Client: The target is a UDP-glucose/GDP-mannose dehydrogenase C-terminal domain-containing protein from Pseudomonadota.

Target sequence: MGQYVADRVARAMMKRGFPVVGSRILVLGLTFKENCPDIRNSKVVDVINALRDYNAIVDVHDPLADPDETKSEYGFSPAQSLPDTSNYEAIVVAVAHREYLDLGAQRLRALGKDGAVLFDVKAVFPKSDSDGRL

Starting nanobody, numbered sequentially along the chain: QVQLVESGGGLVQAGGSLRLSCAASGYIGDLLAAGWFRQAPGKEREGVAAMVVKKNLTLYADSVKGRFTISRDKGKNTVYLQMDSLKPEDTATYYCAATFRKGDGEKYLQWGQGTQVTVSS

Backbone model:
């Protein structure tokens, strides 16, 4: 699952001319399920680790995931606020928190560069609005 | 400071083959990953092939899968793209890109200057 998602994201990035290695990837959502603060047994960590194995720079955002708990459990802390830059080559919606759904696909794409990949792991946006989904 | 230089481009008839080379000068660290990209006139640059050294992982664009092969020569700091069964739509400037880790742990990405591949029908 995690490696499969990472491979799909990397392929989509290559189609957009991004090198993957050294590219910035924003992963949205870390908790076990949407709208829940529980980080135990998160499969998103597998996605994050697989993307990092491509030597991409992976930033993680999840306003429901406690930073201290996450650092204790997984060795990193997710950001609590969405970034105010547009420098990502890929945006991966890994957990469908209400905040992400309320923003919508267009606003999430704006977190990235022109032509950035939007990958909708949970398939919660219309198919035409993303560059890949499960 | 690493510099990447592509070579091996040229004019070839459809169905033919070319082998592109990407030589890294000043390589003093570990090659982590490399890729080949192409850009045709009036089009956006696209990834063609990529490799991740430590995992022996390769990826190819669907348009070249089965025809192109990325590889490297560990001893010569060189990455290759073998291009077989070439088609006119493969005509483009081909670029290599690679990421290295220096001994102090710093990573850096370098791009080559590009080499022209022209496939005639």
């Amino acid at each position: 699952m995690g490696q499969y998602v990472a491979d799909r994201v990397a392929r989509a990035m290559m189609k957009r001319g991004f090198p993957v290695v050294g590219s910035r990837i924003l992963v949205l959502g870390l908790t076990f399920k949407e709208n829940c603060p529980d980080i135990r047994n998160s499969k998103v960590v597998d996605v994050i680790n697989a993307l990092r194995d491509y030597n991409a720079i992976v930033d993680v955002h999840d306003p429901l995931a406690d930073p201290d708990e996450t650092k204790s459990e997984y060795g990193f802390s997710p950001a609590q606020s969405l970034p105010d830059t547009s420098n990502y080559e890929a945006i991966v919606v890994a957990v469908a928190h209400r905040e992400y759904l309320d923003l919508g696909a267009q606003r999430l794409r704006a977190l990235g560069k022109d032509g950035a990949v939007l990958f909708d792991v949970k398939a919660v946006f219309p198919k035409s609005d993303s560059d890949g989904r499960l | 400071q690493v510099q990447l230089v592509e070579s091996g481009g040229g004019l070839v008839q459809a169905g033919g083959s070319l082998r592109l080379s990407c030589a890294a000068s000043g390589y003093i660290g570990d090659l982590l990953a490399a890729g080949w990209f192409r850009q045709a006139p009036g089009k956006e640059r696209e990834g063609v092939a990529a490799m991740v050294v430590k995992k022996n992982l390769t990826l190819y664009a669907d348009s070249v899968k089965g025809r192109f092969t990325i590889s490297r020569d560990k001893g010569k700091n060189t990455v290759y793209l073998q291009m077989d069964s070439l088609k006119p739509e493969d005509t483009a400037t081909y670029y290599c890109a690679a990421t290295f880790r220096k001994g102090d742990g710093e990573k850096y990405l370098q791009w080559g200057q590009g080499t022209q591949v022209t496939v005639s029908s």

Consultant: All the structures and binding effects here are computed, and none is measured.

Client: The first trial makes L32H/R101K in the nanobody. What happens?

Consultant: Computed binding goes down. The binder's L32, in CDR1, only grazes target N55, and its R101, in CDR3, has no stable contact. The variant cannot be placed reliably on the target, and those sparse contacts don't explain why.

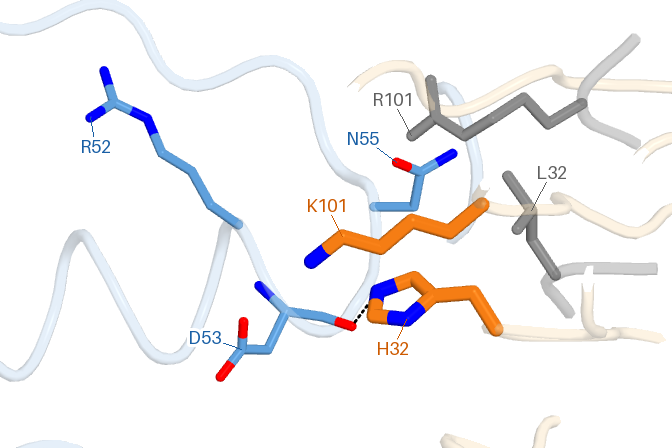
L32H/R101K near target R52, D53 and N55, with old side chains gray, new ones orange and target residues blue. The close-ups each come from a single predicted structure, whose polar contacts are dashed; the text goes by what most predictions agree on, which may be fewer bonds.

Client: What about K55Y/L59G/K107L?

Consultant: That is a large predicted loss, with no dependable binding position. In the baseline, CDR2's K55 forms a salt bridge with target D53, L59 rests against target A10 and M14, and CDR3's K107 hydrogen-bonds to target N55. Removing a charge pair, a hydrophobic contact and a hydrogen bond together may be too much.

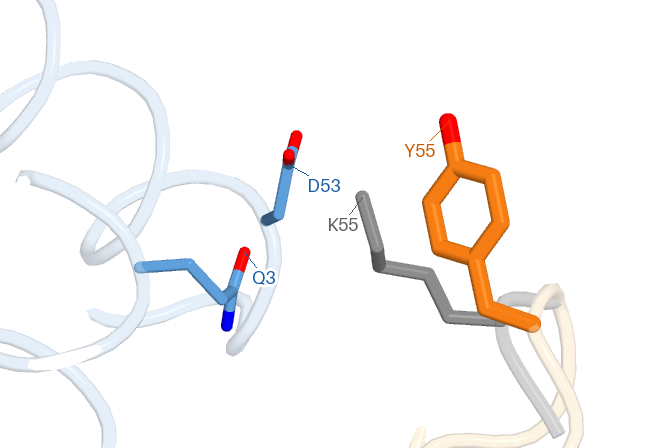
K55Y, overlaid on the earlier design's pose, with target Q3 and D53.

Client: And A33G, in CDR1?

Consultant: Computed binding goes up sharply, making this the baseline. The binder's A33 lies against target V21, whereas glycine hardly reaches it. Binder V52 now meets V21, T99 hydrogen-bonds to its backbone, and L109 reaches target P19. Losing the methyl group probably lets the surfaces settle closer.

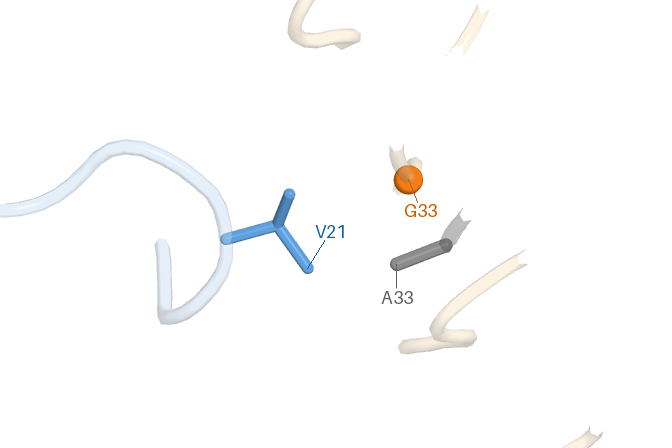
A33G beside target V21.

Client: How does K54D/L57I fare in CDR2?

Consultant: It is predicted to be helpful, and both mutations are kept. The binder's K54 has no lasting contact, but aspartate, a good acceptor, hydrogen-bonds to target N55. Isoleucine at 57 retains leucine's contact with target Y54 and adds D53, although binder L59 loses target A10. Either mutation could be responsible.

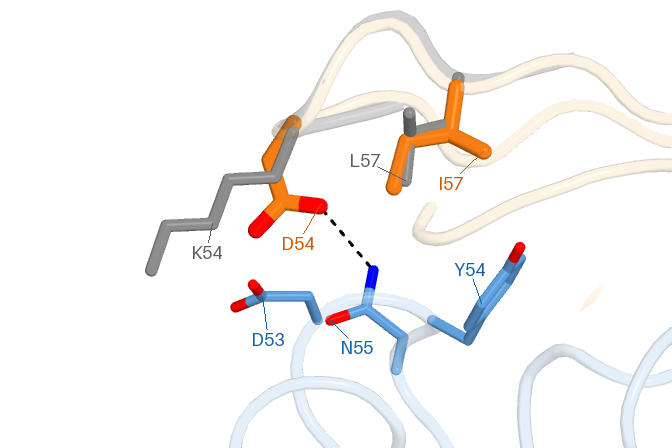
K54D/L57I with target D53, Y54 and N55.

Client: What does L32D/V52L/T99D do?

Consultant: Computed binding goes down steeply, and no reliable pose emerges. In the baseline, the binder's L32 backbone bonds to target N55, V52 sits against target Y54 and N55, and T99 bonds to the target's V21 backbone. Aspartate may be a poor neighbour for nonpolar V21, and leucine may crowd position 52, but the effects can't be separated.

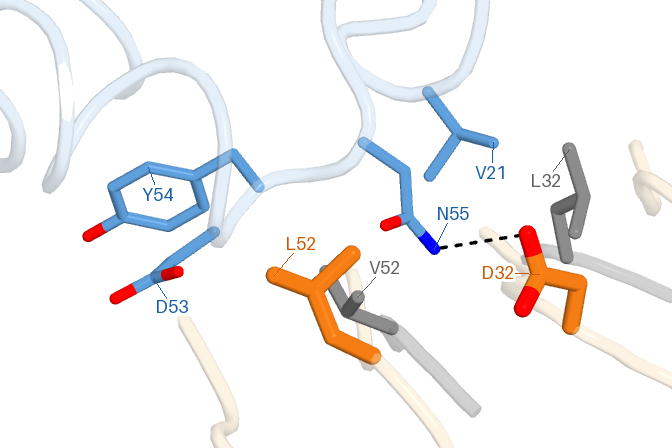
L32D and V52L with target V21, D53, Y54 and N55.

Client: What if the binder gets D54H?

Consultant: That is predicted to be harmless, with no real gain, so D54 stays. Histidine gives up the hydrogen bond to target N55 and finds no consistent replacement, which suggests that the bond contributes little.

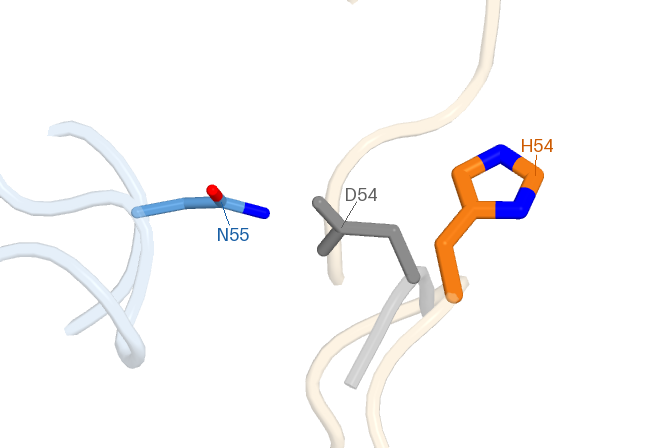
D54H beside target N55.

Client: How about L32P/L59V/K107A?

Consultant: The predicted loss is large. Proline, which has no backbone NH, loses position 32's hydrogen bond to target N55, and alanine loses K107's contact with target I57. Valine at 59 still touches target M14 and Y54. Binder K55, Y60 and W111 also lose contacts with target D53, R11 and P19 respectively, suggesting that the whole interface loosens.

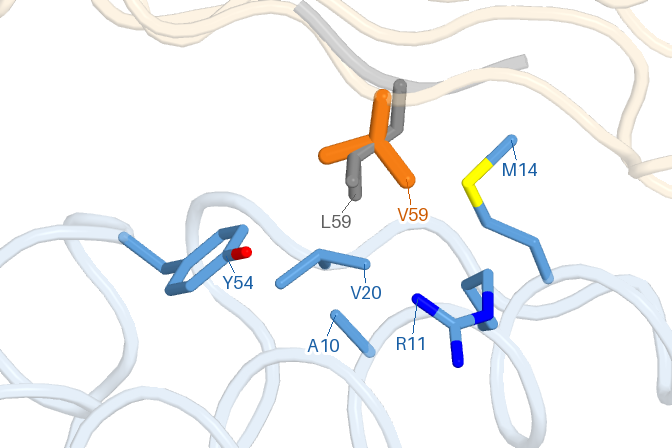
L59V among target A10, R11, M14, V20 and Y54.

Client: And G33S/V52P/L59F?

Consultant: This is predicted to be very harmful, leaving no trustworthy pose. Serine adds bulk beside target V21, proline constrains the backbone where V52 meets target Y54 and N55, and phenylalanine enlarges the side chain against target M14 and Y54. Any of these could spoil the fit.

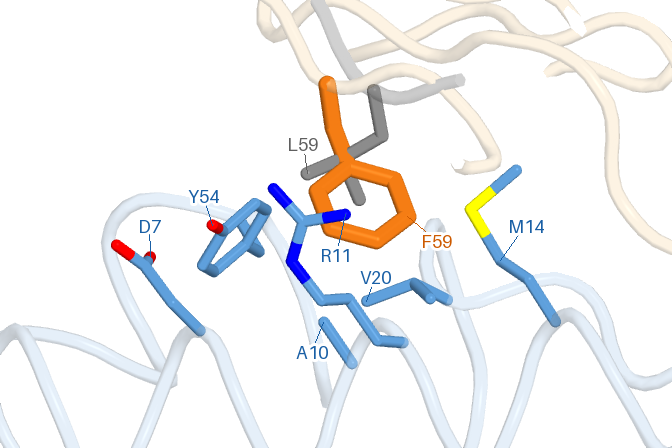
L59F with target A10, R11, M14 and Y54.

Client: What does G33L do alone?

Consultant: Computed binding goes down a long way, and the variant has no convincing placement. Leucine might seem a natural partner for target V21, which glycine only brushes. But glycine outperforms both alanine and leucine here, so the position probably needs to leave room.

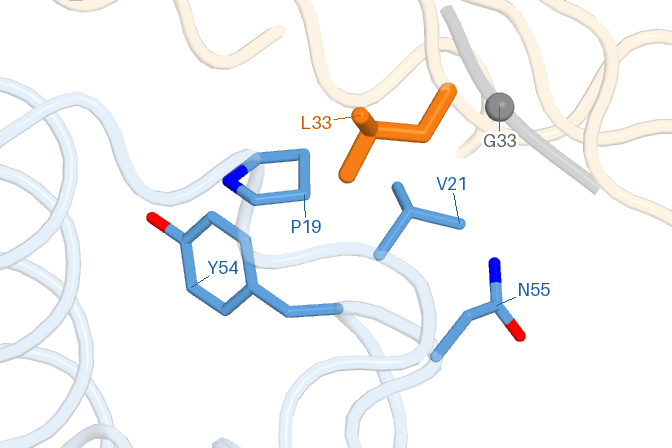
G33L near target P19, V21, Y54 and N55.

Client: What comes of R101L/K107Y/L109T in CDR3?

Consultant: A predicted gain, and all three join the baseline. Tyrosine at 107 keeps lysine's contact with target I57 and adds G22, whose lack of a side chain can let a flat ring lie close. Threonine at 109 only skims target P19 and V21, where leucine pressed against P19. Position 101 has no firm contact either way. The tyrosine is a plausible cause, but no variant isolates it.

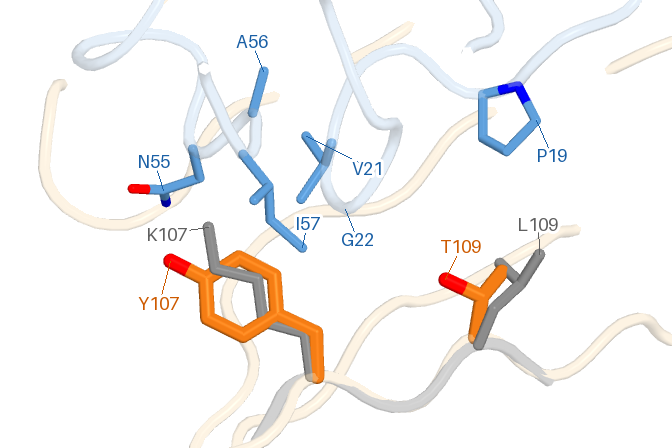
K107Y and L109T with target P19, V21, G22 and I57.

Client: How does T99L fare, in the same loop?

Consultant: It is predicted to be strongly harmful. Leucine touches target V21 and G22 but has no hydroxyl to preserve threonine's bond to the V21 backbone. Binder Y107 also loses G22, and K55 no longer nestles against target D53, so the larger side chain may displace its neighbours.

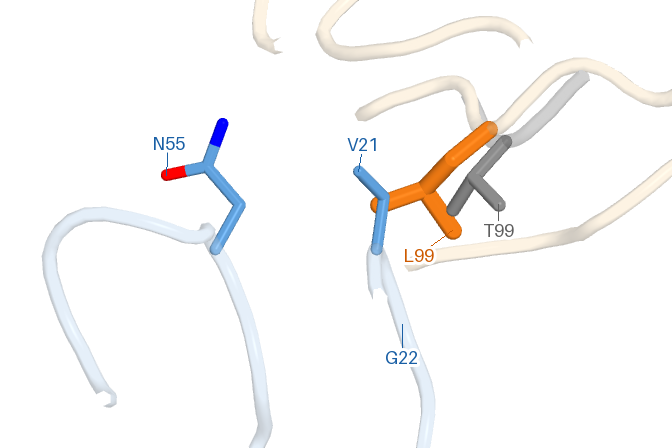
T99L with target V21, G22 and N55.

Client: And T99R?

Consultant: Computed binding goes down heavily here too, although arginine touches target P19, V21 and G22 and hydrogen-bonds to the backbones of the latter two. The added contacts don't account for that. Taken with leucine, the result suggests that size matters more here than hydrogen bonding alone.

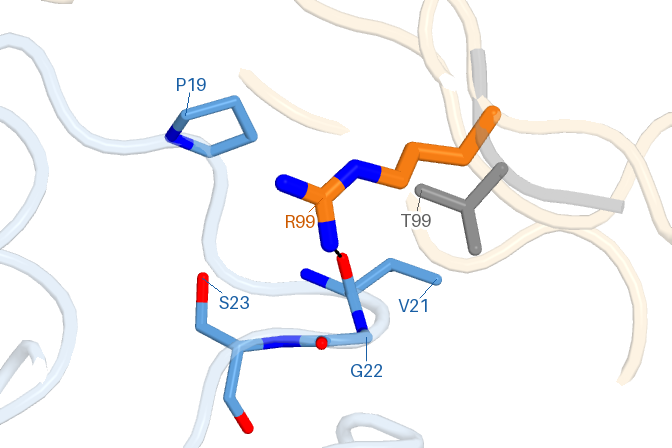
T99R with target P19, V21, G22 and S23.

Client: What about M51L in CDR2?

Consultant: Computed binding stays about level, and M51 remains. Both hydrophobic side chains make only glancing contact with target V21, so the swap changes little at the interface.

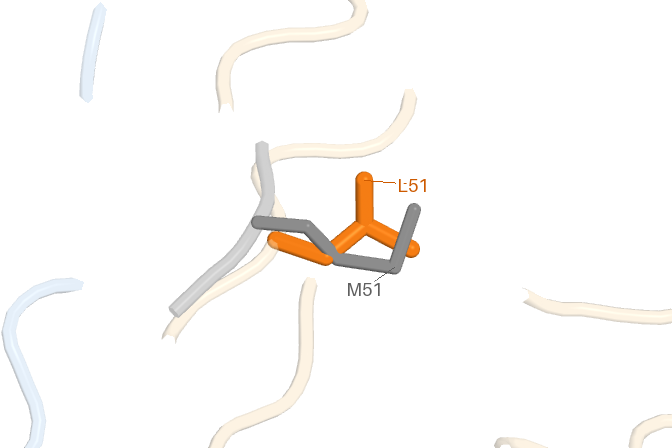
M51L, with no target residue close enough to be drawn.

Client: What is the effect of G29S/G103P?

Consultant: The pair is predicted to be harmless but no better, so the baseline stands. Neither position, in CDR1 and CDR3 respectively, holds onto the target before or after. These sites seem to tolerate losing glycine's flexibility.

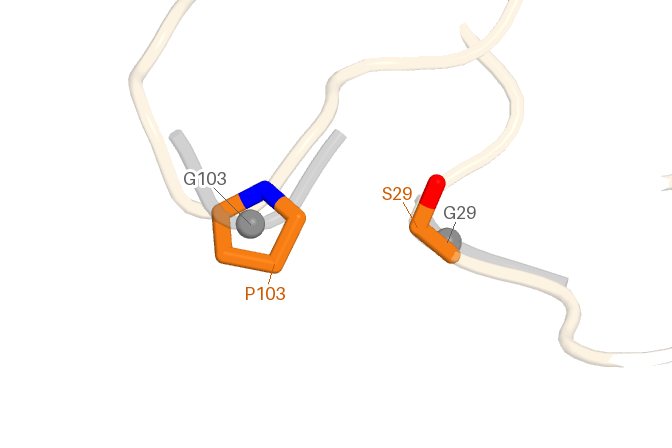
G29S/G103P, with no target residue near enough to show.

Client: How does K55Y/L59F turn out?

Consultant: It brings a large predicted loss. Tyrosine still touches target D53 but lacks lysine's positive charge, so the salt bridge goes. Phenylalanine keeps leucine's contacts with target A10 and Y54 but loses M14, and binder D54 lets go of target N55. Both mutations appear in earlier losses, though never alone, so their shares are unknown.

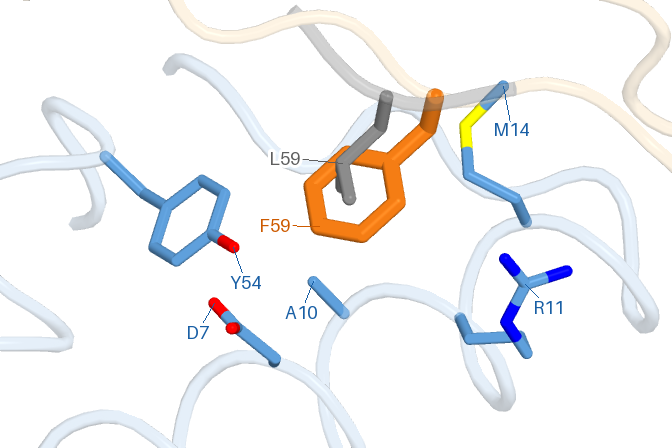
L59F with target D7, A10, R11, M14 and Y54.

Client: And D30G/L32E/G103P?

Consultant: Computed binding is essentially unchanged, and the mutations aren't kept. Binder positions 30 and 103 have no steady partners either way. Glutamate at 32 loses leucine's packing against target N55 but keeps the backbone hydrogen bond. Elsewhere, binder E46 reaches target K15, K55 trades its salt bridge for a hydrogen bond to N55, and T99 loses its bond to target V21. These shifts may offset one another.

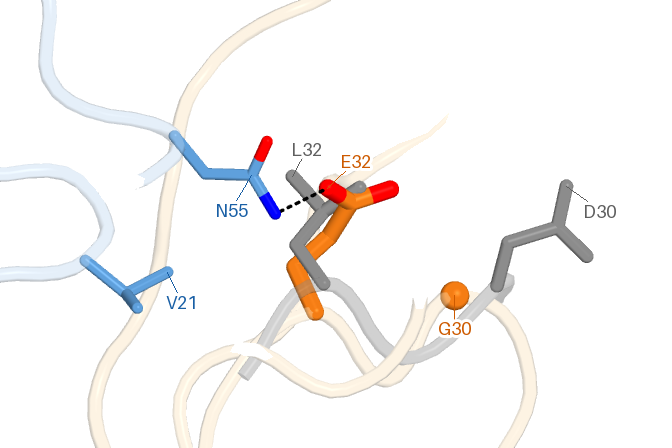
D30G and L32E with target V21 and N55.

Client: Which design is best overall?

Consultant: The one carrying A33G/K54D/L57I/R101L/K107Y/L109T, a large predicted gain over the start with a confidently modelled interface.

Its sequence is: QVQLVESGGGLVQAGGSLRLSCAASGYIGDLLGAGWFRQAPGKEREGVAAMVVDKNITLYADSVKGRFTISRDKGKNTVYLQMDSLKPEDTATYYCAATFLKGDGEYYTQWGQGTQVTVSS

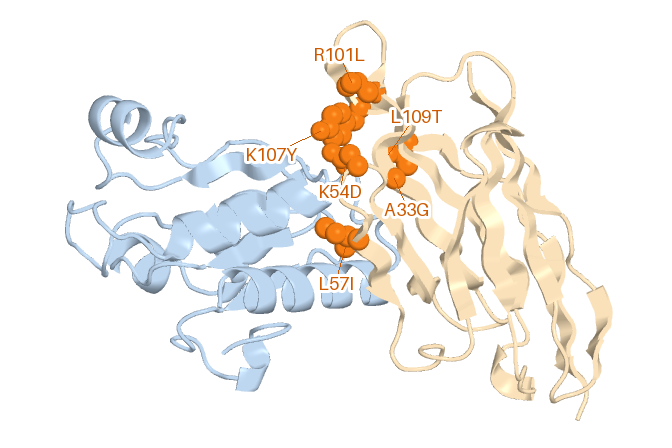
The final complex, with the target pale blue, the binder pale orange and side chains that differ from the start as orange spheres.

Client: So what does this target want from a binder?

Consultant: The predictions favor a close fit around the target's P19, V21 and G22 loop. The clearest preferences are glycine at binder position 33 and a small polar threonine at 99. Tyrosine at 107 appears to suit target G22 and I57, though that evidence comes from a combination.

Along the target's helices, the favored design places aliphatic A50, V52, I57 and L59 across the target's A10, M14 and Y54 patch, with positive K55 facing target D53. The binder's L32 backbone bonds to target N55, while the neighbouring bond from D54 looks dispensable.

The framework contributes too, although no trial tests it. Binder F37 and W111 cover target P19, R45 and G47 bond to the backbones of target G17 and M14, and D62 pairs with target R11.

The predictions argue against bulk at binder positions 33 and 99, even when it adds contacts. Less certainly, since these mutations come only in combinations, they also argue against replacing V52, K55 or L59, or putting proline at 32.